# Mutating a minibinder against a death domain-containing protein from Stylophora pistillata

Target sequence: MKDSLAYRGDDQEHANFYANQQPVTSGSGKPQFKQGTPSDDELEHLASNLGDAWKTLGRRLRIKDPKLEEIRQSNEVLSEKGYQMLRHWKGVKGSDATYQILGQALQHVLVNLRELAEEFCYEQQ

Starting binder: MPKYTREEAEAMLRELIEDARETGEDIRENFEEFYSILAGQNDENYEALRALFERALAEFEEEQS

Modelled complex:
């Protein structure tokens, strides 16, 4: 019943354009993950945008809870907690620390950071 | 219409349980957030999702003992 309604018709922020916006459909034109692993600079930039989701993201990246708690206790700055978590992930997984794994984790329902996944993990068109 | 079907919510819940086996996370810490997401978007399936979660949680706790 929010009747400033008029306005929202087109750029309603609640996922409306999600719902019907993927009209682009070329078989090879669909979004593809970047190949390889993120650089440390990319991980640092991502970490500055994770906020409080850093631990939940770490769980989806399969980091064990005792390690996440160690990272939480060892770092005072929130973005540094995220960065140390991501650096740990990359160090443990090595070449398996791929953009695909990271992007899928970012889009997990409990993390819900799809825009970051699209920014950091998919090839740009 | 609901954002997640019952089958989709069940698959997500089972995935969370499998993840918890690997990470050691306490799935109860995540449940309220997961439930809030699903309940706010799928009222018709609320009771079924709750029952499914309770069964899955009980199953997880048996595996930890």

All structures and binding effects described here were computed, not measured.

## T23L and E25A

Basically, T23L and E25A pushed predicted binding sharply upward. The starting binder could not be placed reliably on the target, but this variant could. L23, in the binder's first helix, lay against target R59, R62 and K64 and made a backbone-to-backbone hydrogen bond with D65. A25, in the following loop, also rested on R59. Arginine and lysine have long hydrocarbon stems, which probably suited these nonpolar partners. The variant became the parent.

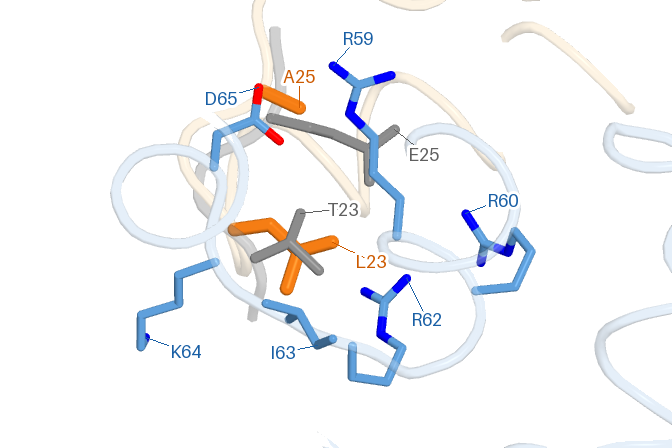
T23L and E25A near target R59, R62, K64 and D65, with old side chains in gray, new ones in orange and target residues in blue. Each close-up shows one of several predicted models, with close polar atoms joined by dashes; the discussion ignores those that don't recur across predictions.

## E15R, G24S and A25E

Following E15R, G24S and A25E, predicted binding was greatly reduced, and no dependable pose remained. The parent's E15 had formed a salt bridge with target R60 and touched H108, so an arginine there may have been repelled. The variant also undid A25's contact with R59 and replaced a flexible loop glycine.

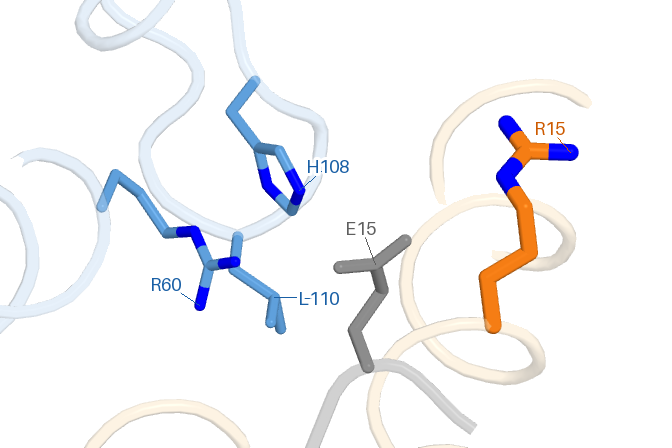
E15R beside target R60 and H108, with the variant laid onto the parent's pose.

## E15D, L16E and N30D

E15D, L16E and N30D yielded a much looser binder in the prediction, with no clear docking position. Aspartate kept E15's charge but may have been too short for target R60. L16E put a charge where leucine had met the hydrophobic target L110, and N30D altered a hydrogen-bonding partner of R59. Extra negative charge was evidently not enough, even facing arginines.

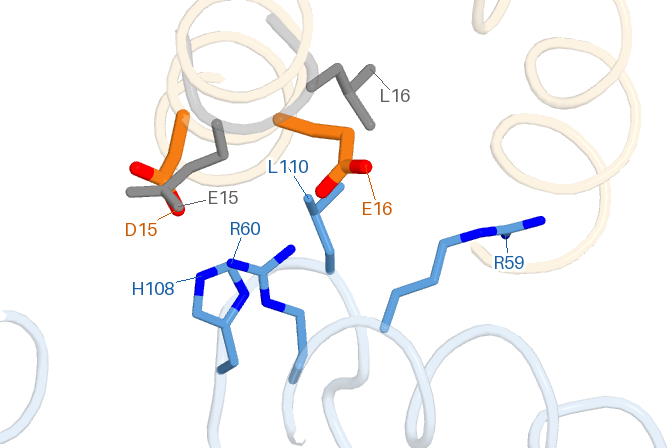
E15D and L16E near target R60, H108 and L110, overlaid on the parent's pose.

## M12F, L23A, N30Y and S65Q

These four mutations drove modelled binding steeply downward and left the pose uncertain. Alanine removed most of the side chain that binder L23 had laid across target R59, R62 and K64, a plausible cause. However, bulky rings also replaced M12, against target V109 and L110, and N30, against R59. The binder's S65 had made no lasting contact.

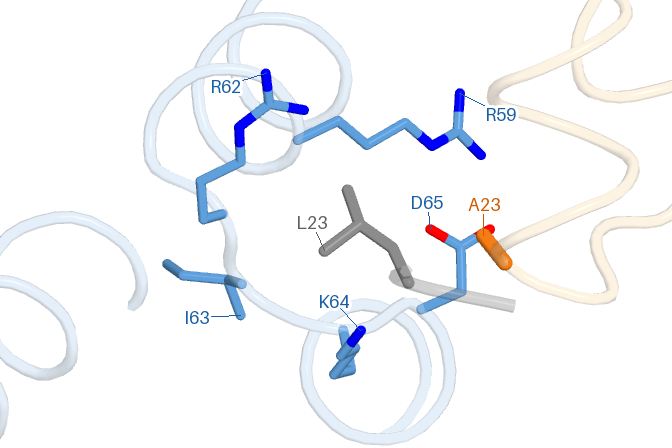
L23A beside target R59, R62, K64 and D65.

## E18Q, I27L, N30Y and E62A

After E18Q, I27L, N30Y and E62A, computed binding fell a long way, although the binder still docked. Y30, in the second helix, leaned on target T56 and R59 but lacked asparagine's hydrogen bond to R59. The other three positions had little or no contact. Binder E22 also lost its backbone hydrogen bond to target K64, and binder I37 left A53, so the ring may have disturbed the wider fit.

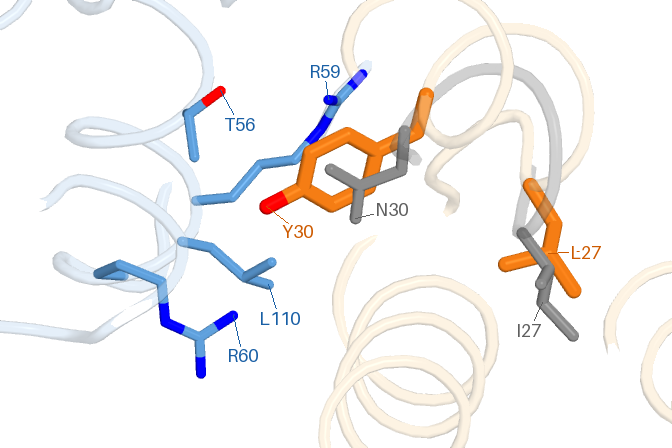
N30Y and I27L with target T56, R59, R60 and L110.

## M12Y, I27L, Y35L and I37V

This set gave a binder predicted to be far weaker, without a settled pose. Tyrosine placed a rigid, polar-tipped ring where flexible M12 had met target V109 and L110, while I37V shortened a side chain touching target D52 and A53. Binder I27 and Y35 had no steady contacts, so any effect from them was presumably indirect.

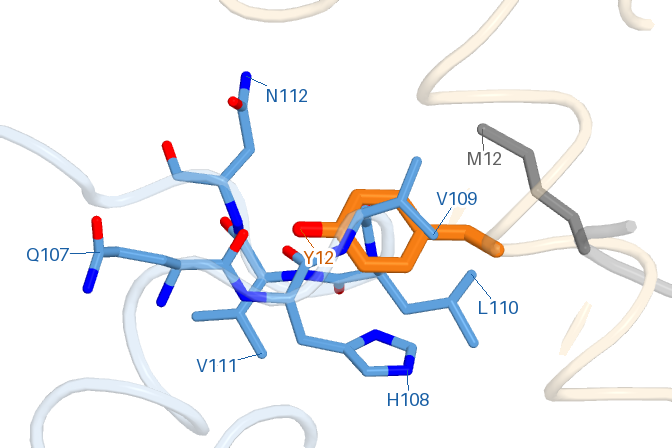
M12Y near target H108, V109 and L110, superimposed on the parent's pose.

## E15K, E22V, N30V and E33A

Together, E15K, E22V, N30V and E33A sent expected binding far lower, and the binder could no longer be positioned reliably. Three salt-bridging glutamates went at once: E15 had paired with target R60, E22 with R62, and E33 with K55 and R59. Valine also could not supply N30's hydrogen bond. Losing so much complementarity to a positive surface was probably costly.

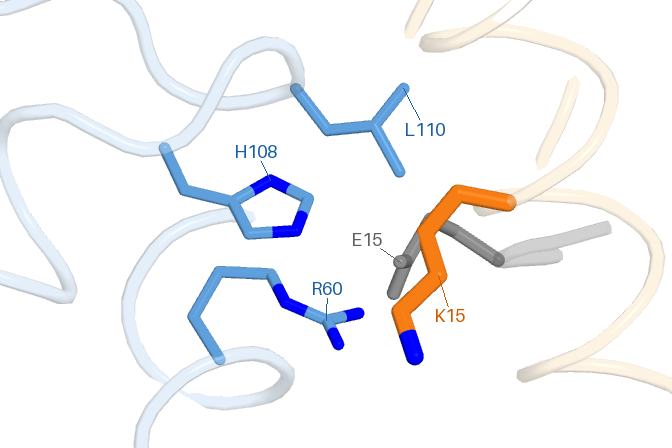
E15K beside target R60 and H108, shown on the parent's pose.

## M12H and N30I

Following M12H and N30I, predicted binding was heavily reduced. H12 kept contact with target V109 but not L110, and I30 touched R59 without a hydrogen bond. As the binder shifted, its Y4 reached V109, and its E29 paired with R59 but came close to the like-charged target D65. Links to target K55, K64 and A53 were lost, perhaps outweighing the gains.

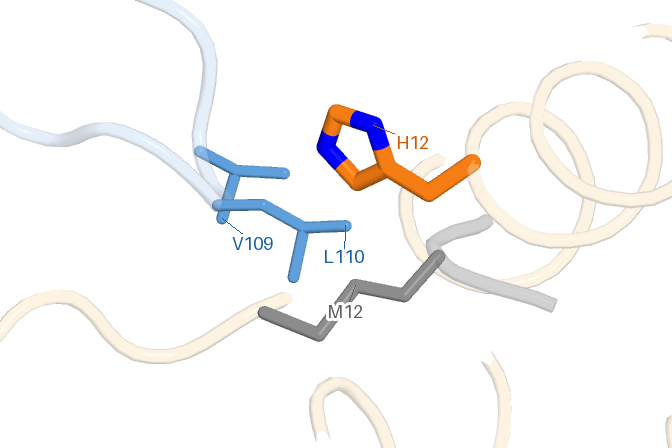
M12H next to target V109 and L110.

## L16F, N30I and E33Q

L16F, N30I and E33Q, applied to this binder, yielded a tighter predicted complex. F16 kept the contact with target L110 using a larger hydrophobic surface, I30 rested on R59, and Q33 traded salt bridges with K55 and R59 for a hydrogen bond to T56.

The pose moved, bringing binder M12 and E15 onto target F17 and pairing binder E29 with R59, while M12 left L110 and binder I37 left A53. E29 may have compensated for the missing E33 charge. N30I had just appeared in a losing variant, so its value probably depended on its companions. All three mutations entered the new parent.

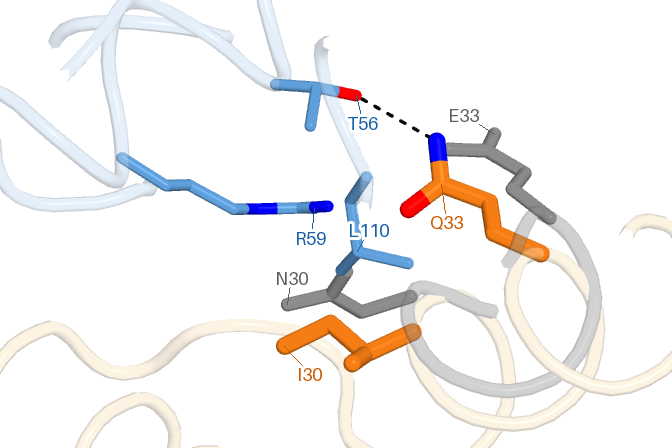
E33Q and N30I near target T56, R59 and L110, with the old binder laid onto the new pose.

## I37V and L49G

In the model, I37V and L49G pushed binding strongly downward. Binder I37 now sat against target L110, whereas valine only grazed V109 and L110, and binder E15 lost touch with target F17. Position 49, in the third helix, made no steady contact, but glycine is a poor helix former and may have destabilized the binder itself.

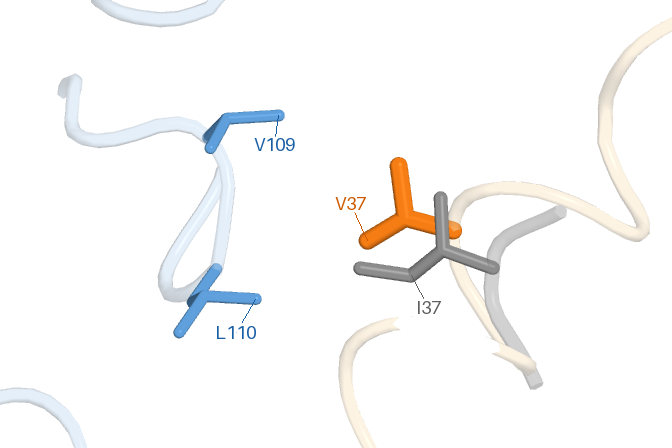
I37V beside target V109 and L110.

## E15M and L23S

With E15M and L23S, computed binding dropped drastically and the pose became unreliable. Methionine could not reproduce the hydrogen bonds that the parent's E15 made to target Y18 and H108. Small, polar serine offered little to the stems of target R59, R62 and K64. Either loss could have mattered.

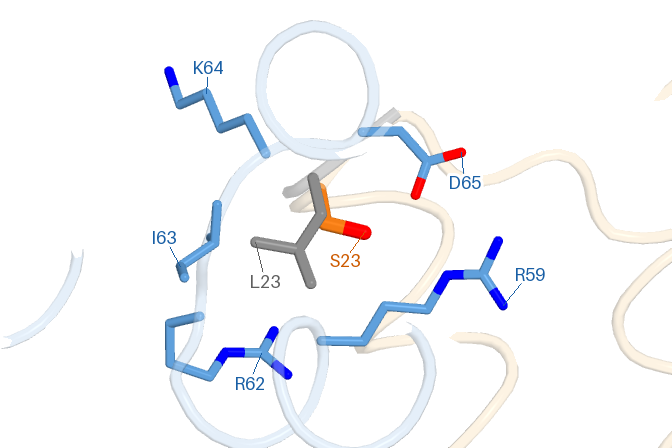
L23S near target R59, R62, K64 and D65, overlaid on the parent's pose.

## A11S and F34I

A11S and F34I produced a far looser binder in the calculation. A11 had nestled against target F17, but serine only brushed Y18. F34 had lain against target L110, which isoleucine scarcely reached. The pose shifted too, consistent with weakening two hydrophobic contacts at once.

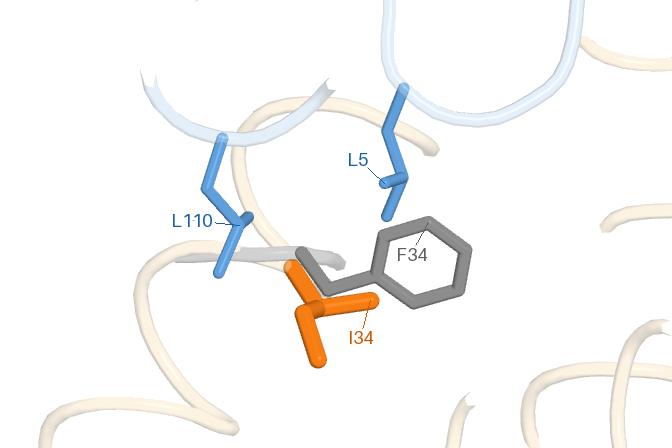
F34I with target L5 and L110, with the old binder laid onto the new pose.

## E15G, F16G, L23F and I30A

These mutations pulled predicted binding far down, leaving no trustworthy pose. The glycines removed side chains that had engaged target F17, Y18, H108 and L110, and probably loosened the binder's first helix. I30A trimmed a contact with target R59. With so much removed, the effect of the bulkier F23 could not be separated out.

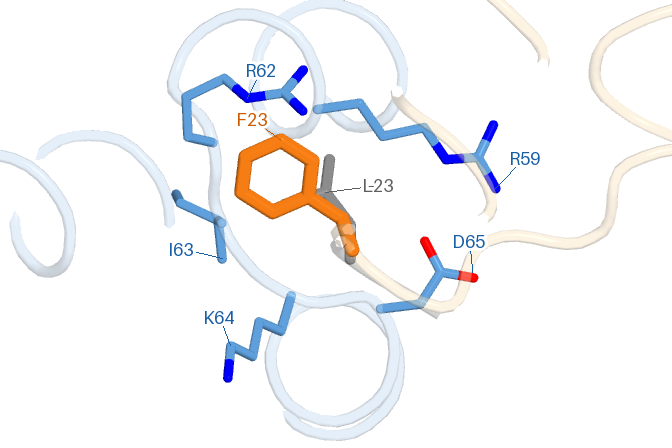
L23F near target R59, R62, K64 and D65, placed on the parent's pose.

## K3L and I30Y

Following K3L and I30Y, modelled binding was much weaker. K3L removed only a faint contact with target N20. Y30 touched both R59 and L110 on the target, but the binder moved and its F34 lost L110. The tyrosine may have crowded out a useful neighbor.

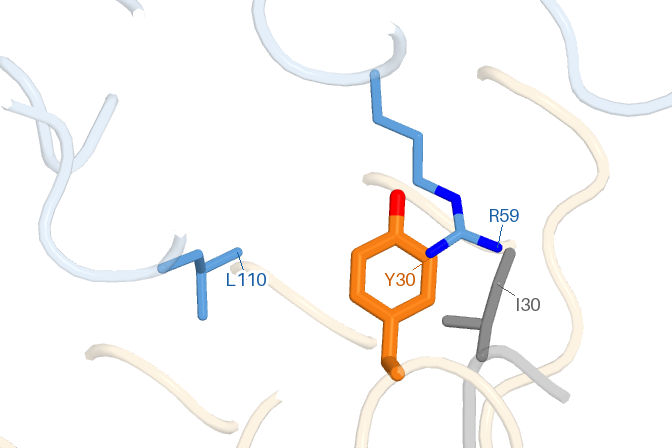
I30Y beside target R59 and L110.

## E22D and L23D

E22D and L23D made for a much poorer predicted binder, with no well-defined placement. Aspartate shortened the reach of the acid that had paired with target R62. At position 23 it replaced leucine's nonpolar surface with a charge near target D65. Despite the surrounding positive residues, that spot seemed to favor hydrophobic contact.

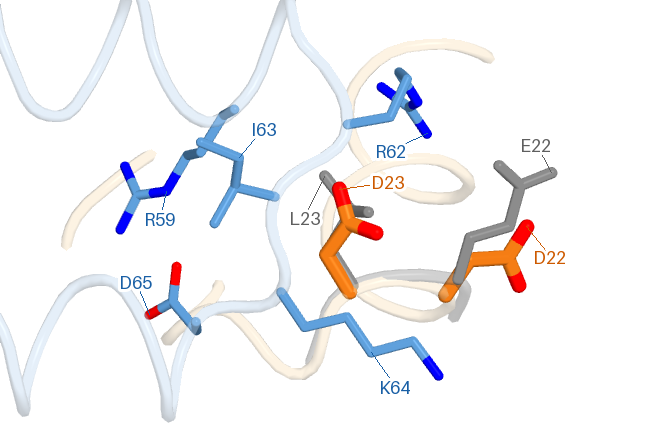
L23D and E22D near target R59, R62, K64 and D65, superimposed on the parent's pose.

## A11V, E18R and L23M

A11V, E18R and L23M moved expected binding sharply lower, again without a reliable pose. Valine added bulk against target F17, and E18R put a positive charge near target R62. Methionine kept position 23 hydrophobic but changed its shape. Crowding, repulsion or poorer fit could each have contributed.

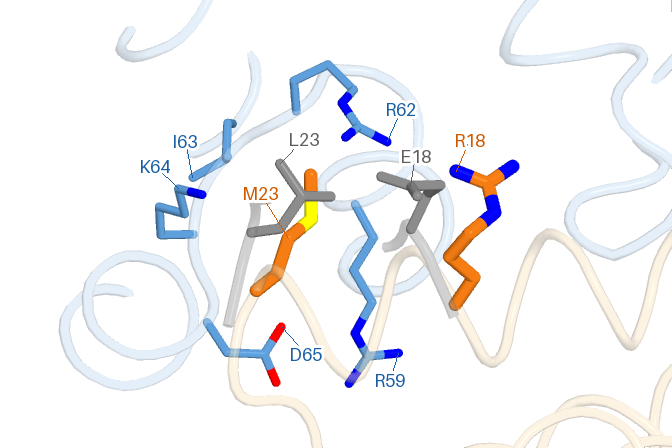
L23M and E18R with target R59, R62, K64 and D65.

## Q33M and F34L

After Q33M and F34L, predicted binding was substantially reduced. M33 still touched target T56 but gave up glutamine's hydrogen bond, and L34 no longer held contact with target L110. Like isoleucine earlier, leucine seemed to lack the reach of phenylalanine.

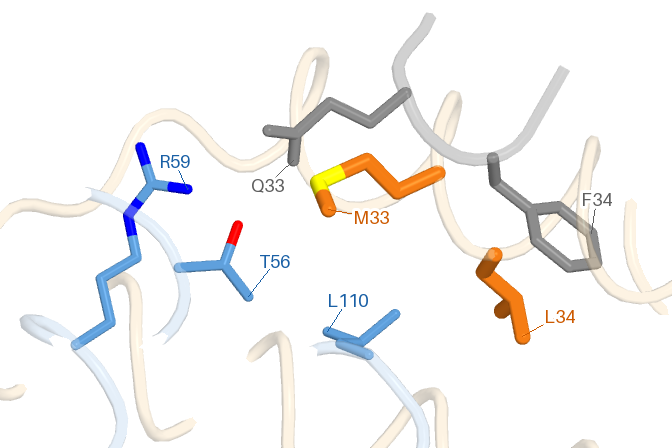
Q33M and F34L near target T56, R59 and L110.

## Y4L, E7A, M12H and I37V

Y4L, E7A, M12H and I37V yielded a binder predicted to be tighter than the parent. Where M12 had touched only target F17, H12 contacted F17, H108 and V109. In the shifted pose, binder M1 reached V109, F16 gained H108, and E15 moved from F17 to R60. L4 and V37 only skimmed the target, and position 7 made no steady contact before or after.

Histidine's wider contacts offered a plausible explanation, but both M12H and I37V had appeared in losing variants, so the gain belonged to the combination. All four mutations were kept.

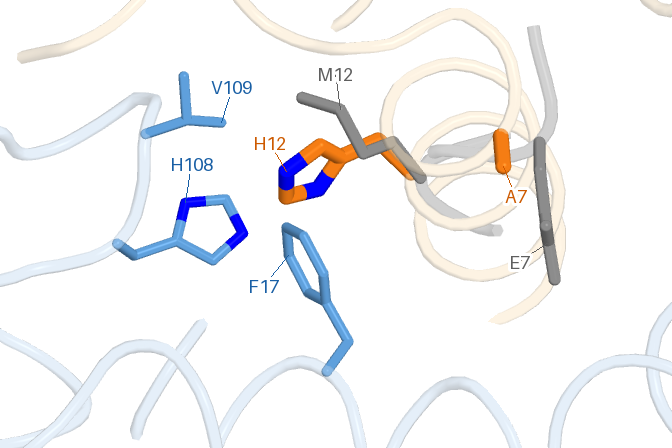
M12H and E7A near target F17, H108 and V109, with the old binder laid onto the new pose.

## What the target wants from a binder

That last variant was the best overall, with a confidently modelled interface and far better predicted binding than the start. It carried Y4L, E7A, M12H, L16F, T23L, E25A, N30I, E33Q and I37V.

Final binder: MPKLTRAEAEAHLREFIEDARELGADIREIFEQFYSVLAGQNDENYEALRALFERALAEFEEEQS

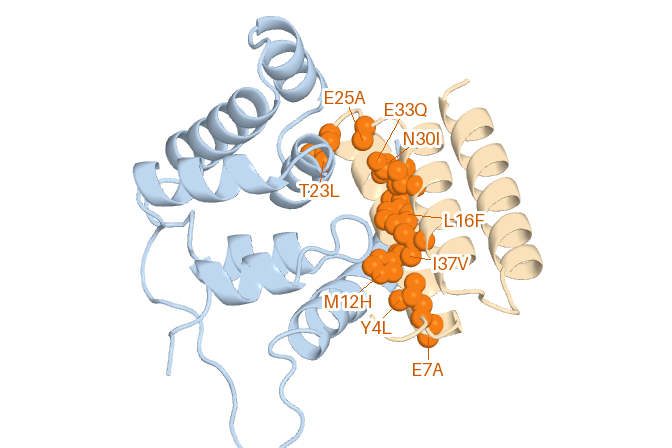
The final complex, with the target in pale blue, the binder in pale orange and side chains that differ from the start as orange spheres.

The predictions favor a binder that meets the target's arginines in two ways. Acidic residues pair with their charged tips: binder E15 with target R60, D19 with R60 and R62, E22 with R62, and E29 with R59. Nonpolar residues cover their stems: binder A25 and I30 on R59, and L23 across R59, R62 and K64, with its backbone bonded to D65. Binder Q33 adds a hydrogen bond to target T56.

Around target F17, H108, V109 and L110, the predictions favor rings: phenylalanine at binder positions 16 and 34 and, in the final context, histidine at 12. Binder M1 and E8 add contacts to this patch.

They disfavor replacing binder L23 or E15, since every variant that did so lost its pose. Smaller side chains at 34, tyrosine at 30, glycine in the helices and positive charges facing the target's arginines also look best avoided. Because mutations always came in groups, these are inferred preferences that may change with the surrounding sequence.